# Replacements in a minibinder for a molybdopterin synthase sulfur carrier subunit

The target is the molybdopterin synthase sulfur carrier subunit from Flavobacteriaceae.

Target sequence: MELKVLYFGMIAEITNCQEEMIFLEQGSNVDQLENLLKDKYRKLQDLSFKIAIDKEIKSNIVLLNTKNEIALLPPFSGG

Starting binder sequence: MSPKSYLNRIEILLEVFKQEVKKNEKTTDRLIKKAKEIKNSEDFSKEKIKSLSDKVEKFKENPKDTREVLLKEALKVLKKLLAQ

Computed backbone of the complex, before any changes:
């Protein structure tokens, strides 16, 4: 399945694009997407970015489908 | 990127902000509602975008607010849209 991934802030600087189509196997979850992106963009391994699904931070075991809106967000400061 | 796409990004940032920081939810909801209204009406006047940008900037300047990163990113997106 092909997923549209939106990149925000410094993440877009690492990927050199604002959005991208990423291929994952059917039945993949958020963890598998994160691992694939960290393998594709090694600089993401040193960054504690967050992944939002349909405008919401969800559990990493949530399954993905092609209807999902996926966003990689820069790390939040607590304060 | 289209104005609608920029506004969609602003909605993402504000919705995540609302989820992650459970303070001032009424103000955050008003900003989300405004972003949705502009996006859905497709009336992307610079006056409306500037008004939204000014409100987000005022909200970010609250010294007790710990959500600065998401609001800073939303402001960057708004400023890019205004510059088109």
């Amino acid at each position: 399945m092909e997923l549209k991934v939106l990149y925000f802030g410094m993440i877009a600087e690492i990927t050199n694009c604002q959005e991208e189509m990423i291929f994952l196997e059917q039945g993949s979850n958020v963890d598998q997407l994160e691992n694939l992106l960290k393998d594709k963009y090694r600089k993401l391994q040193d960054l504690s970015f967050k992944i939002a699904i349909d405008k919401e931070i969800k559990s990493n075991i949530v399954l993905l489908n092609t209807k999902n809106e996926i966003a990689l967000l820069p790390p939040f400061s607590g304060g | 990127m289209s104005p609608k796409s920029y506004l969609n990004r602003i909605e993402i940032l504000l919705e995540v902000f609302k989820q992650e920081v459970k303070k001032n939810e009424k103000t955050t909801d008003r900003l989300i509602k405004k972003a949705k209204e502009i996006k859905n009406s497709e009336d992307f006047s610079k006056e409306k975008i500037k008004s939204l940008s000014d409100k987000v900037e005022k909200f970010k300047e609250n010294p007790k607010d710990t959500r600065e990163v998401l609001l800073k990113e939303a402001l960057k997106v708004l400023k890019k849209l205004l510059a088109q």

All structures and outcomes here are predictions from a structural model, plausible but untested by experiment.

## Met1His, Arg9Val and Leu13Val

The variant with Met1His, Arg9Val and Leu13Val scores far below the starting design, which remains the template, the best design so far on which replacements are made. In the template, binder Met1 rests against target Gln18. On the binder's first helix, Arg9 hydrogen-bonds to the backbone of target Tyr7 and Gln18, and joins Leu13 in covering target Phe8. The variant has no reliable placement on the target. Valine is short and cannot make arginine's side-chain hydrogen bonds, but any of the three replacements could contribute.

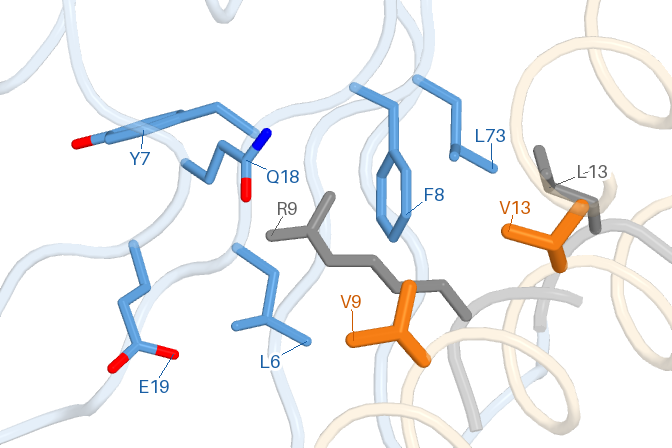
Arg9Val and Leu13Val near target Tyr7, Phe8 and Gln18, with old side chains in gray, new ones in orange and target residues in blue. Here and below, any dashes link polar atoms that lie close in one sampled model; the text goes by what most predictions agree on, which may be fewer bonds.

## Glu73Arg

Glu73Arg is predicted to bind worse than the template and is dropped. From the binder's fourth helix, Glu73 lies against target Phe8 and hydrogen-bonds to the backbone of target Gly9. Arginine bonds instead to the backbone of target Pro74 and Pro75. Exchanging a hydrogen-bond acceptor for a longer donor changes the available partners, and the new ones apparently do not compensate.

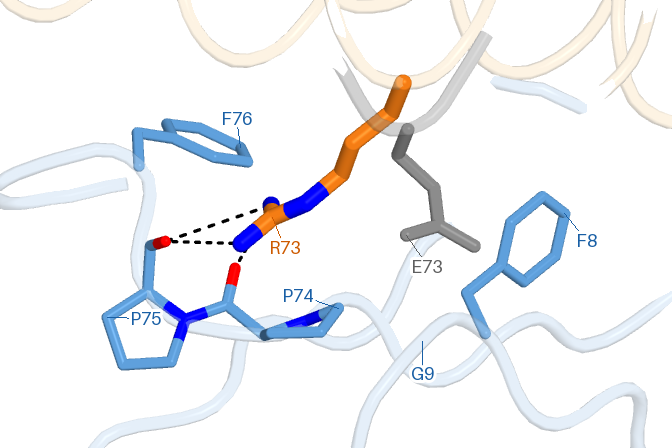
Glu73Arg with target Phe8, Gly9, Pro74 and Pro75.

## Ile12Asn, Leu13Ile and Gln19Trp

Together, Ile12Asn, Leu13Ile and Gln19Trp are expected to hurt greatly, so the template stands. Binder Ile12 normally sits among target Phe8, Lys55, Glu69 and Ala71, while binder Gln19 touches target Glu56 and Ile57 and hydrogen-bonds to the latter's backbone. With Leu13 also altered, three contacting positions of the first helix change at once. The model finds no convincing complex, leaving their separate effects unknown.

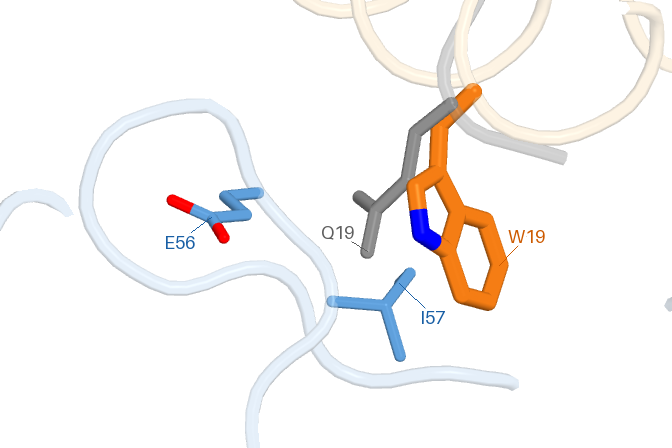
Gln19Trp beside target Glu56 and Ile57, with the variant overlaid on the template's pose.

## Arg9Ile, Ile12Arg and Leu13Ile

Combining Arg9Ile, Ile12Arg and Leu13Ile gives a variant that scores far below the template and is discarded. Its position on the target is uncertain. Isoleucine cannot supply the hydrogen bonds of binder Arg9, and arginine at position 12 would bring a long, positive side chain close to target Lys55. Either could plausibly disrupt the interface.

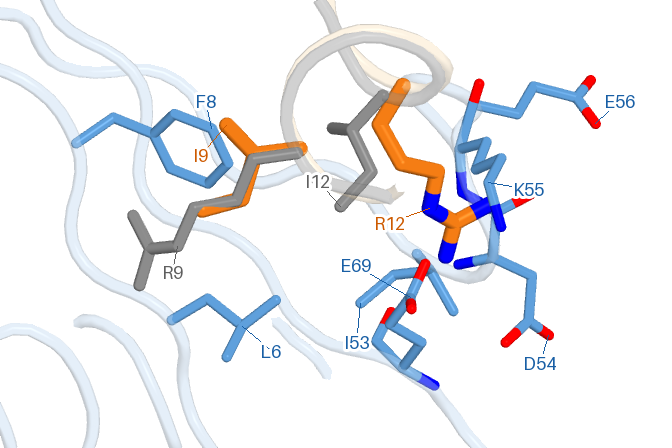
Ile12Arg and Arg9Ile overlaid on the template's pose, near target Phe8, Lys55 and Glu69.

## Gln19Trp

On its own, Gln19Trp is predicted to bind far worse and is not kept. Tryptophan only grazes target Ile57, giving up glutamine's backbone hydrogen bond there and its packing against target Glu56. Elsewhere, target Lys55 gains a salt bridge with binder Glu11 but loses its hydrogen bond with binder Asn8. The exposed backbone of this target strand seems to suit a slim amide better than a bulky ring.

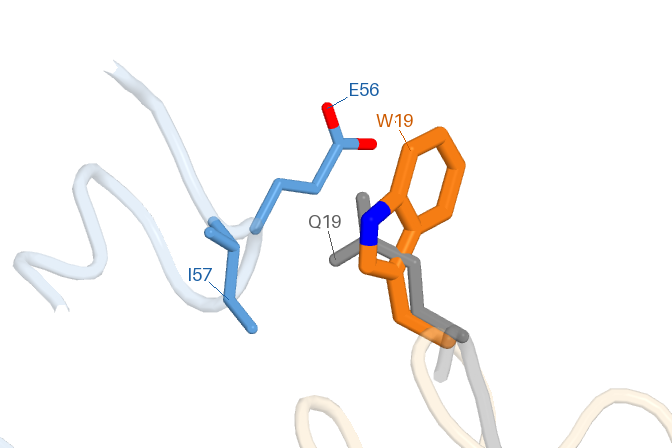
Gln19Trp next to target Glu56 and Ile57.

## Asn8Trp, Arg9Asn and Gln19Met

The set Asn8Trp, Arg9Asn and Gln19Met scores far below the template, which is retained. Binder Asn8 hydrogen-bonds to target Lys55 and Glu69, whereas tryptophan merely brushes Glu69. Binder Asn9 still meets target Phe8 and binder Met19 meets target Glu56, but neither bonds to the target backbone.

Packing also shifts: binder Ile12 loses target Phe8 and Glu69, for example, while binder Leu70 gains target Leu73. The loss of hydrogen bonding at every replaced position is a likely explanation, though no single replacement can be blamed.

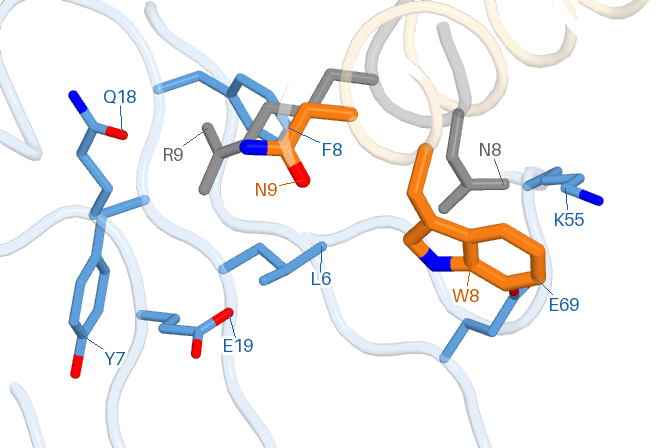
Arg9Asn and Asn8Trp with target Tyr7, Phe8, Gln18, Lys55 and Glu69.

## Leu13Tyr

Leu13Tyr scores about level with the template, so leucine stays. Tyrosine preserves the contact with target Phe8 and also reaches target Leu73, but binder Glu73 loses its hydrogen bond to target Gly9. There appears to be room for a ring here, with the gain and loss perhaps cancelling.

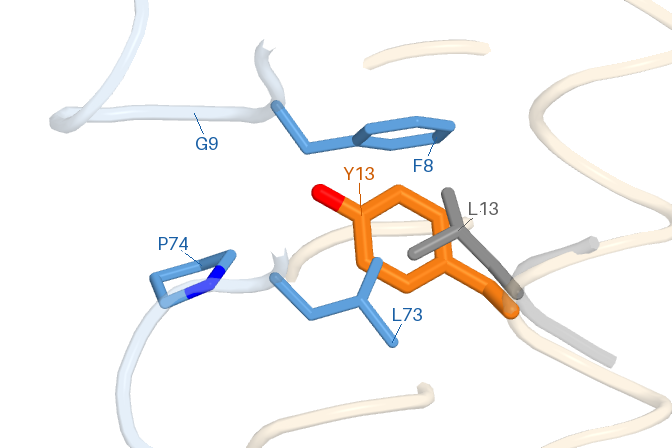
Leu13Tyr among target Phe8, Gly9, Leu73 and Pro74.

## Arg9Lys

Arg9Lys is expected to hurt, and arginine is retained. Lysine keeps the positive charge, the contact with target Phe8 and the bond to the backbone of target Tyr7. It also bonds to target Gln18, though no longer to its backbone. Charge alone therefore seems insufficient: arginine's broad guanidinium group may bridge the backbone carbonyls more readily than lysine's single amino group.

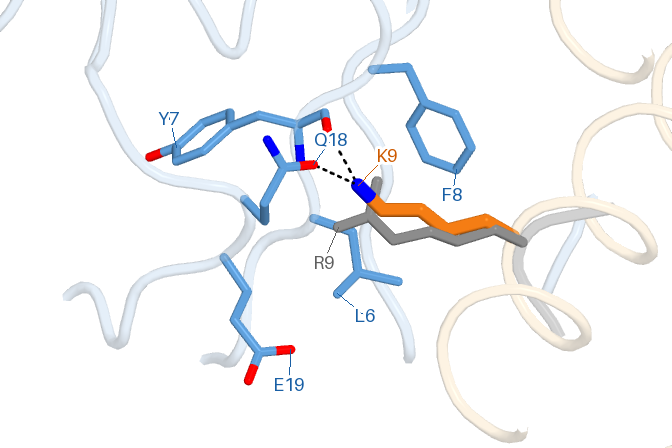
Arg9Lys beside target Tyr7, Phe8 and Gln18.

## Arg9Leu and Glu73Phe

With Arg9Leu and Glu73Phe, the binder is predicted to bind far worse, and the pair is set aside. No dependable bound arrangement emerges. Both original side chains hydrogen-bond to the backbone around target Phe8, which the hydrophobic replacements cannot do. Covering those backbone groups without offering them partners would probably be costly.

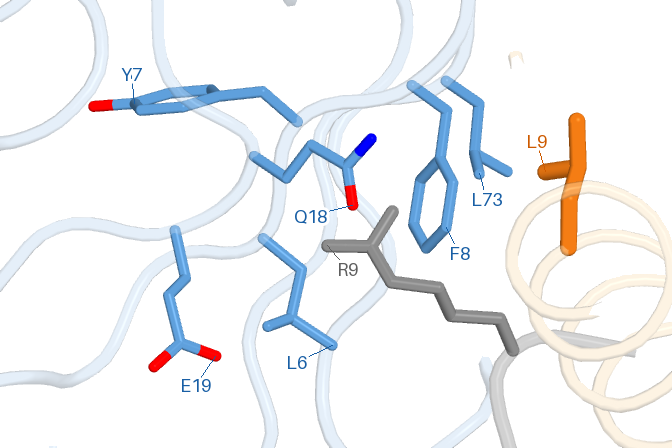
Arg9Leu with target Tyr7, Phe8, Gln18 and Leu73.

## Ile12Phe, Glu20Phe and Glu73His

The variant carrying Ile12Phe, Glu20Phe and Glu73His scores far below the template and goes no further. Binder Glu20 originally lies against target Phe76, but the variant's placement is too uncertain to show whether a ring could do the same. Phenylalanine at position 12 may crowd the space between target Phe8 and Lys55, and histidine may not maintain the bond to target Gly9.

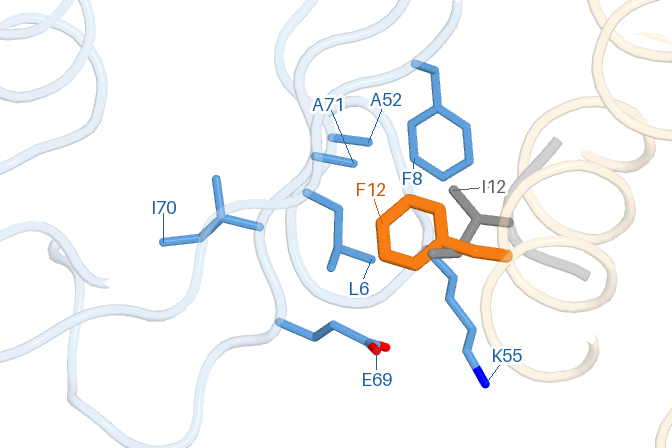
Ile12Phe among target Phe8, Lys55, Glu69 and Ala71.

## Ile12Thr

Ile12Thr is predicted to bind better, and this variant becomes the template. Threonine keeps isoleucine's contacts with target Phe8 and Lys55 but gives up those with target Glu69 and Ala71. Meanwhile, binder Arg9 gains a hydrogen bond to target Gln18. Threonine branches close to the backbone, as isoleucine does, but is smaller and more polar. It may fit this partly charged site more comfortably and let its neighbours settle.

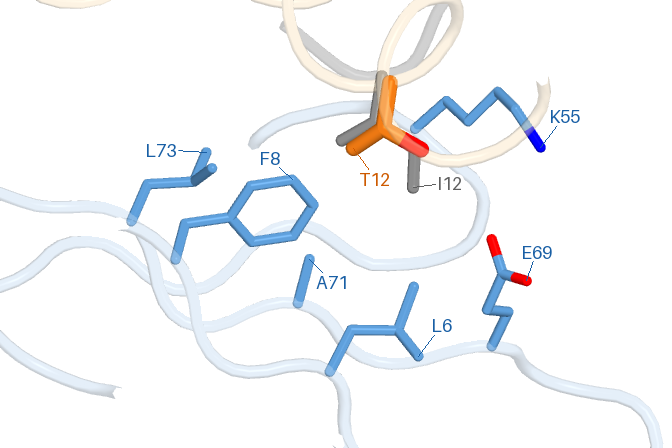
Ile12Thr with target Phe8, Lys55, Glu69 and Ala71.

## Met1Gln, Thr66Pro and Lys76Arg

As a group, Met1Gln, Thr66Pro and Lys76Arg are expected to hurt greatly, leaving the template unchanged. Binder Gln1 only skims target Gln18 and Glu19, where methionine packed against Gln18. Binder Pro66 loses threonine's faint contact with target Phe76, Ser77 and Gly78, and binder Arg76 newly brushes target Gly9 and Gln18. Binder Arg9 and Val69 gain some packing. These modest shifts do not explain so large a drop.

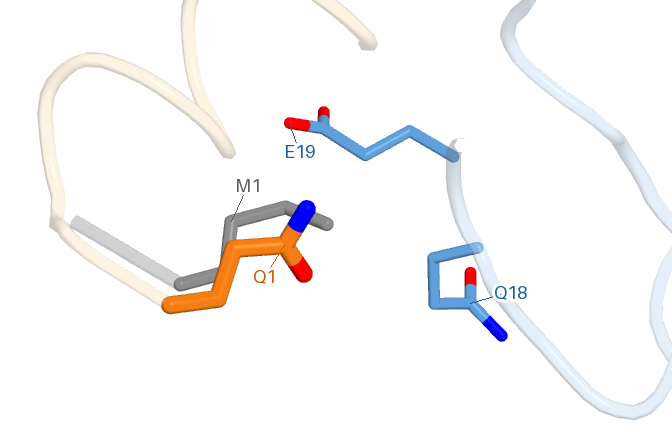
Met1Gln near target Gln18 and Glu19.

## Arg9Tyr, Thr12Trp and Gln19Ile

Introducing Arg9Tyr, Thr12Trp and Gln19Ile yields a variant that scores far below the template and is abandoned. The model cannot settle on how it docks. It removes the arginine and glutamine that tie the binder's first helix to the target backbone and puts a very large ring between those positions, so lost bonds and crowding are both plausible causes.

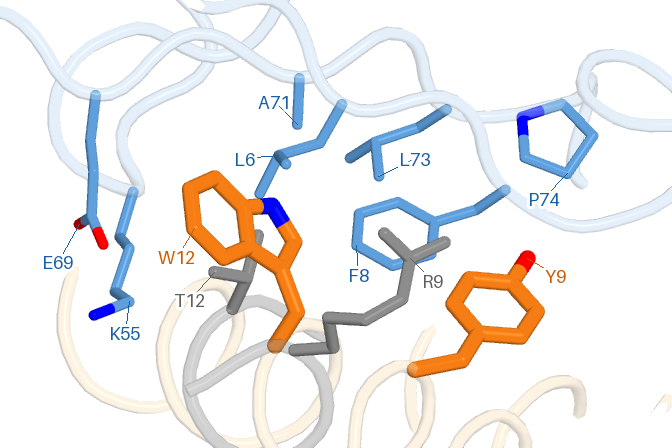
Thr12Trp and Arg9Tyr near target Phe8, Lys55, Glu69 and Leu73.

## Lys22Pro and Thr66Pro

The pair Lys22Pro and Thr66Pro scores above the template, and both are carried forward. Binder Pro66 now rests against target Ser77 and Gly78, which threonine hardly reached, and binder Arg9 adds packing against target Gln18. Binder position 22 lies in a loop and has no lasting target contact before or after.

Proline restricts the backbone and may help hold the binder in a suitable shape. Neither replacement is tested alone, however, and Thr66Pro also appears in an earlier variant that scores far below the same template.

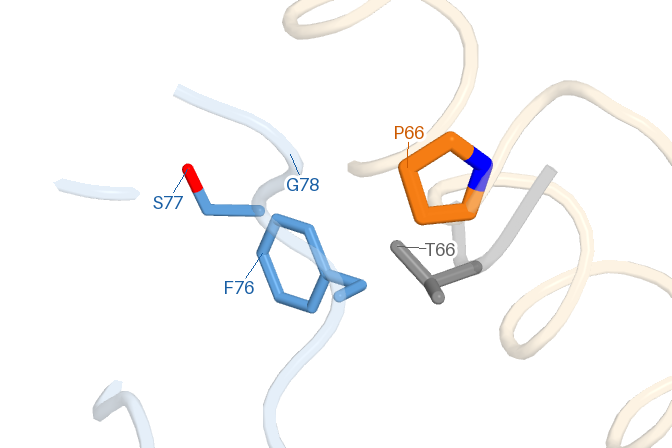
Thr66Pro beside target Phe76, Ser77 and Gly78.

## Lys36Arg

Lys36Arg leaves predicted binding about the same and is not adopted. On the binder's second helix, neither side chain keeps contact with the target, and the charge is conserved. Binder Pro66 loses touch with target Gly78 at no evident cost.

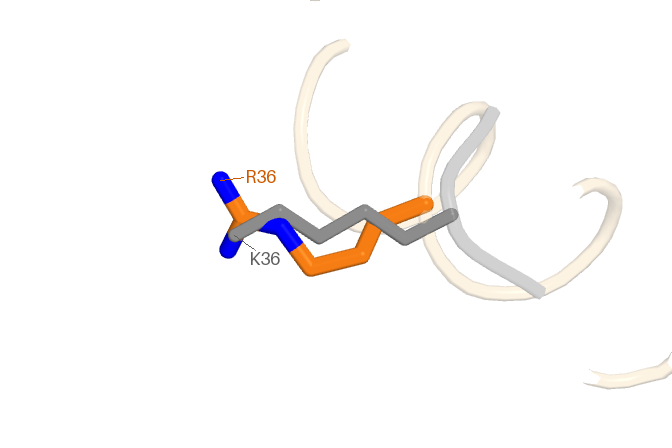
Lys36Arg, with no target residue close enough to draw.

## Met1Gln, Glu20Leu and Pro63Val

The combination of Met1Gln, Glu20Leu and Pro63Val is expected to help, and all three enter the template. Binder Leu20 touches both target Ile57 and Phe76, whereas glutamate reached only Phe76. Binder Gln1 lies against target Gln18 as methionine did, and binder loop position 63 remains without steady contact. Target Phe76 loses its packing with binder Val16 and a backbone hydrogen bond with binder Arg67.

Trading a charge for leucine between two hydrophobic target residues is a reasonable explanation for the net gain, although the other replacements may share in it.

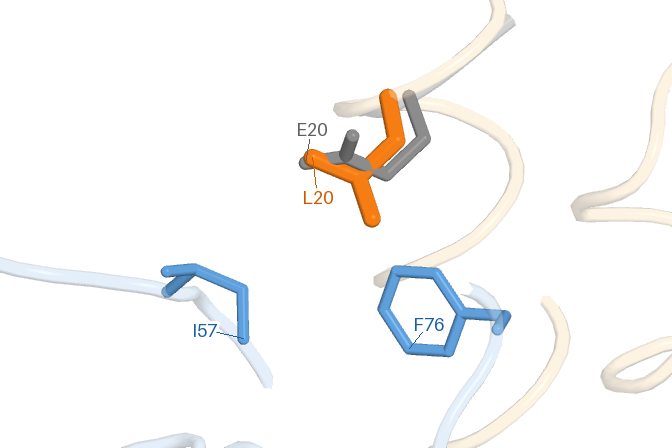
Glu20Leu with target Ile57 and Phe76.

## Ser5Asn, Thr12Asp and Pro66Asn

A binder with Ser5Asn, Thr12Asp and Pro66Asn is predicted to bind far worse, so the template holds. In the template, binder Ser5 grazes target Glu19, binder Thr12 meets target Phe8 and Lys55, and binder Pro66 meets target Gly78. The variant yields no trustworthy complex. Aspartate's charge may be poorly tolerated beside target Phe8 and Glu69, but its effect is not isolated.

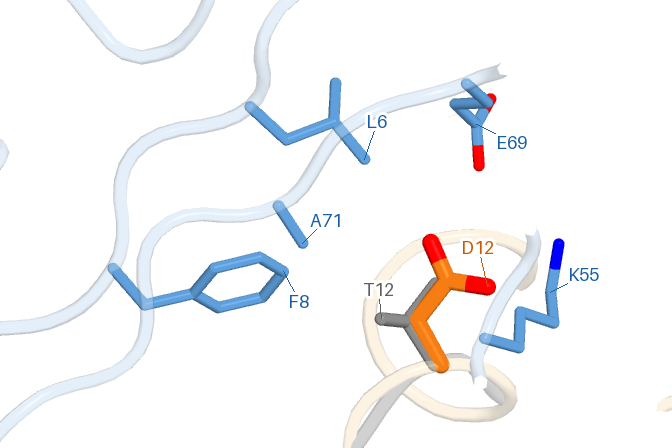
Thr12Asp overlaid on the template's pose, near target Phe8, Lys55 and Glu69.

## Ile38Met

Ile38Met scores roughly even with the template, which keeps isoleucine. Neither residue makes a stable target contact from this site on the binder's second helix, consistent with a neutral exchange of hydrophobic side chains.

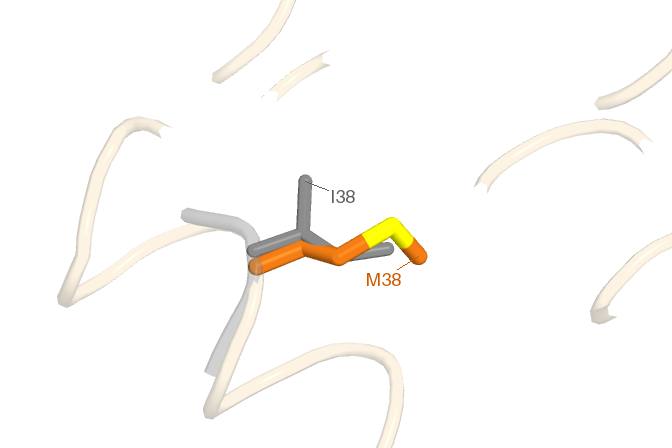
Ile38Met, with no target residue within drawing distance.

## The resulting design

The best design overall carries Met1Gln, Ile12Thr, Glu20Leu, Lys22Pro, Pro63Val and Thr66Pro. It scores far above the starting design, and its interface is predicted with confidence.

Final binder sequence: QSPKSYLNRIETLLEVFKQLVPKNEKTTDRLIKKAKEIKNSEDFSKEKIKSLSDKVEKFKENVKDPREVLLKEALKVLKKLLAQ

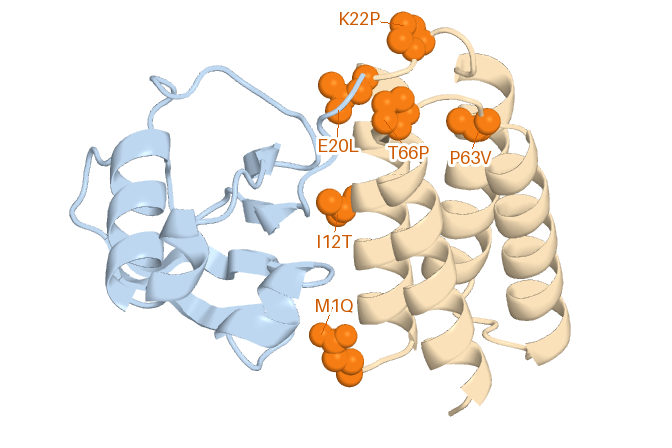
The final complex, with the target in pale blue, the binder in pale orange and side chains that differ from the start as orange spheres.

## What this target wants from a binder

The predictions favor a first helix anchored to the target backbone by polar side chains. Binder Arg9 bonds to target Tyr7 and Gln18, where even lysine scores lower, and binder Gln19 bonds to target Ile57. Binder Asn8 adds hydrogen bonds to target Lys55 and Glu69. On the fourth helix, binder Glu73 bonds to the backbone of target Gly9 and is preferred over arginine.

Around these anchors, the predictions favor moderately sized side chains. Binder position 12 does best with small, uncharged threonine against target Phe8 and Lys55, while position 13 accepts leucine or tyrosine. Binder Val16 and Leu20 cover the hydrophobic patch of target Ile57, Leu73 and Phe76, and binder Arg67, Val69 and Leu70 also gather around that phenylalanine. Binder Leu20 and Pro66, the latter against target Gly78, are supported only as parts of combinations.

The predictions argue against trading the anchoring hydrogen bonds for hydrophobic bulk, most clearly with tryptophan at binder position 19. Aromatic, charged and asparagine side chains at position 12 also look unfavorable, though each is tested only alongside other replacements. Conservative changes on the second helix, away from the target, are expected to make little difference.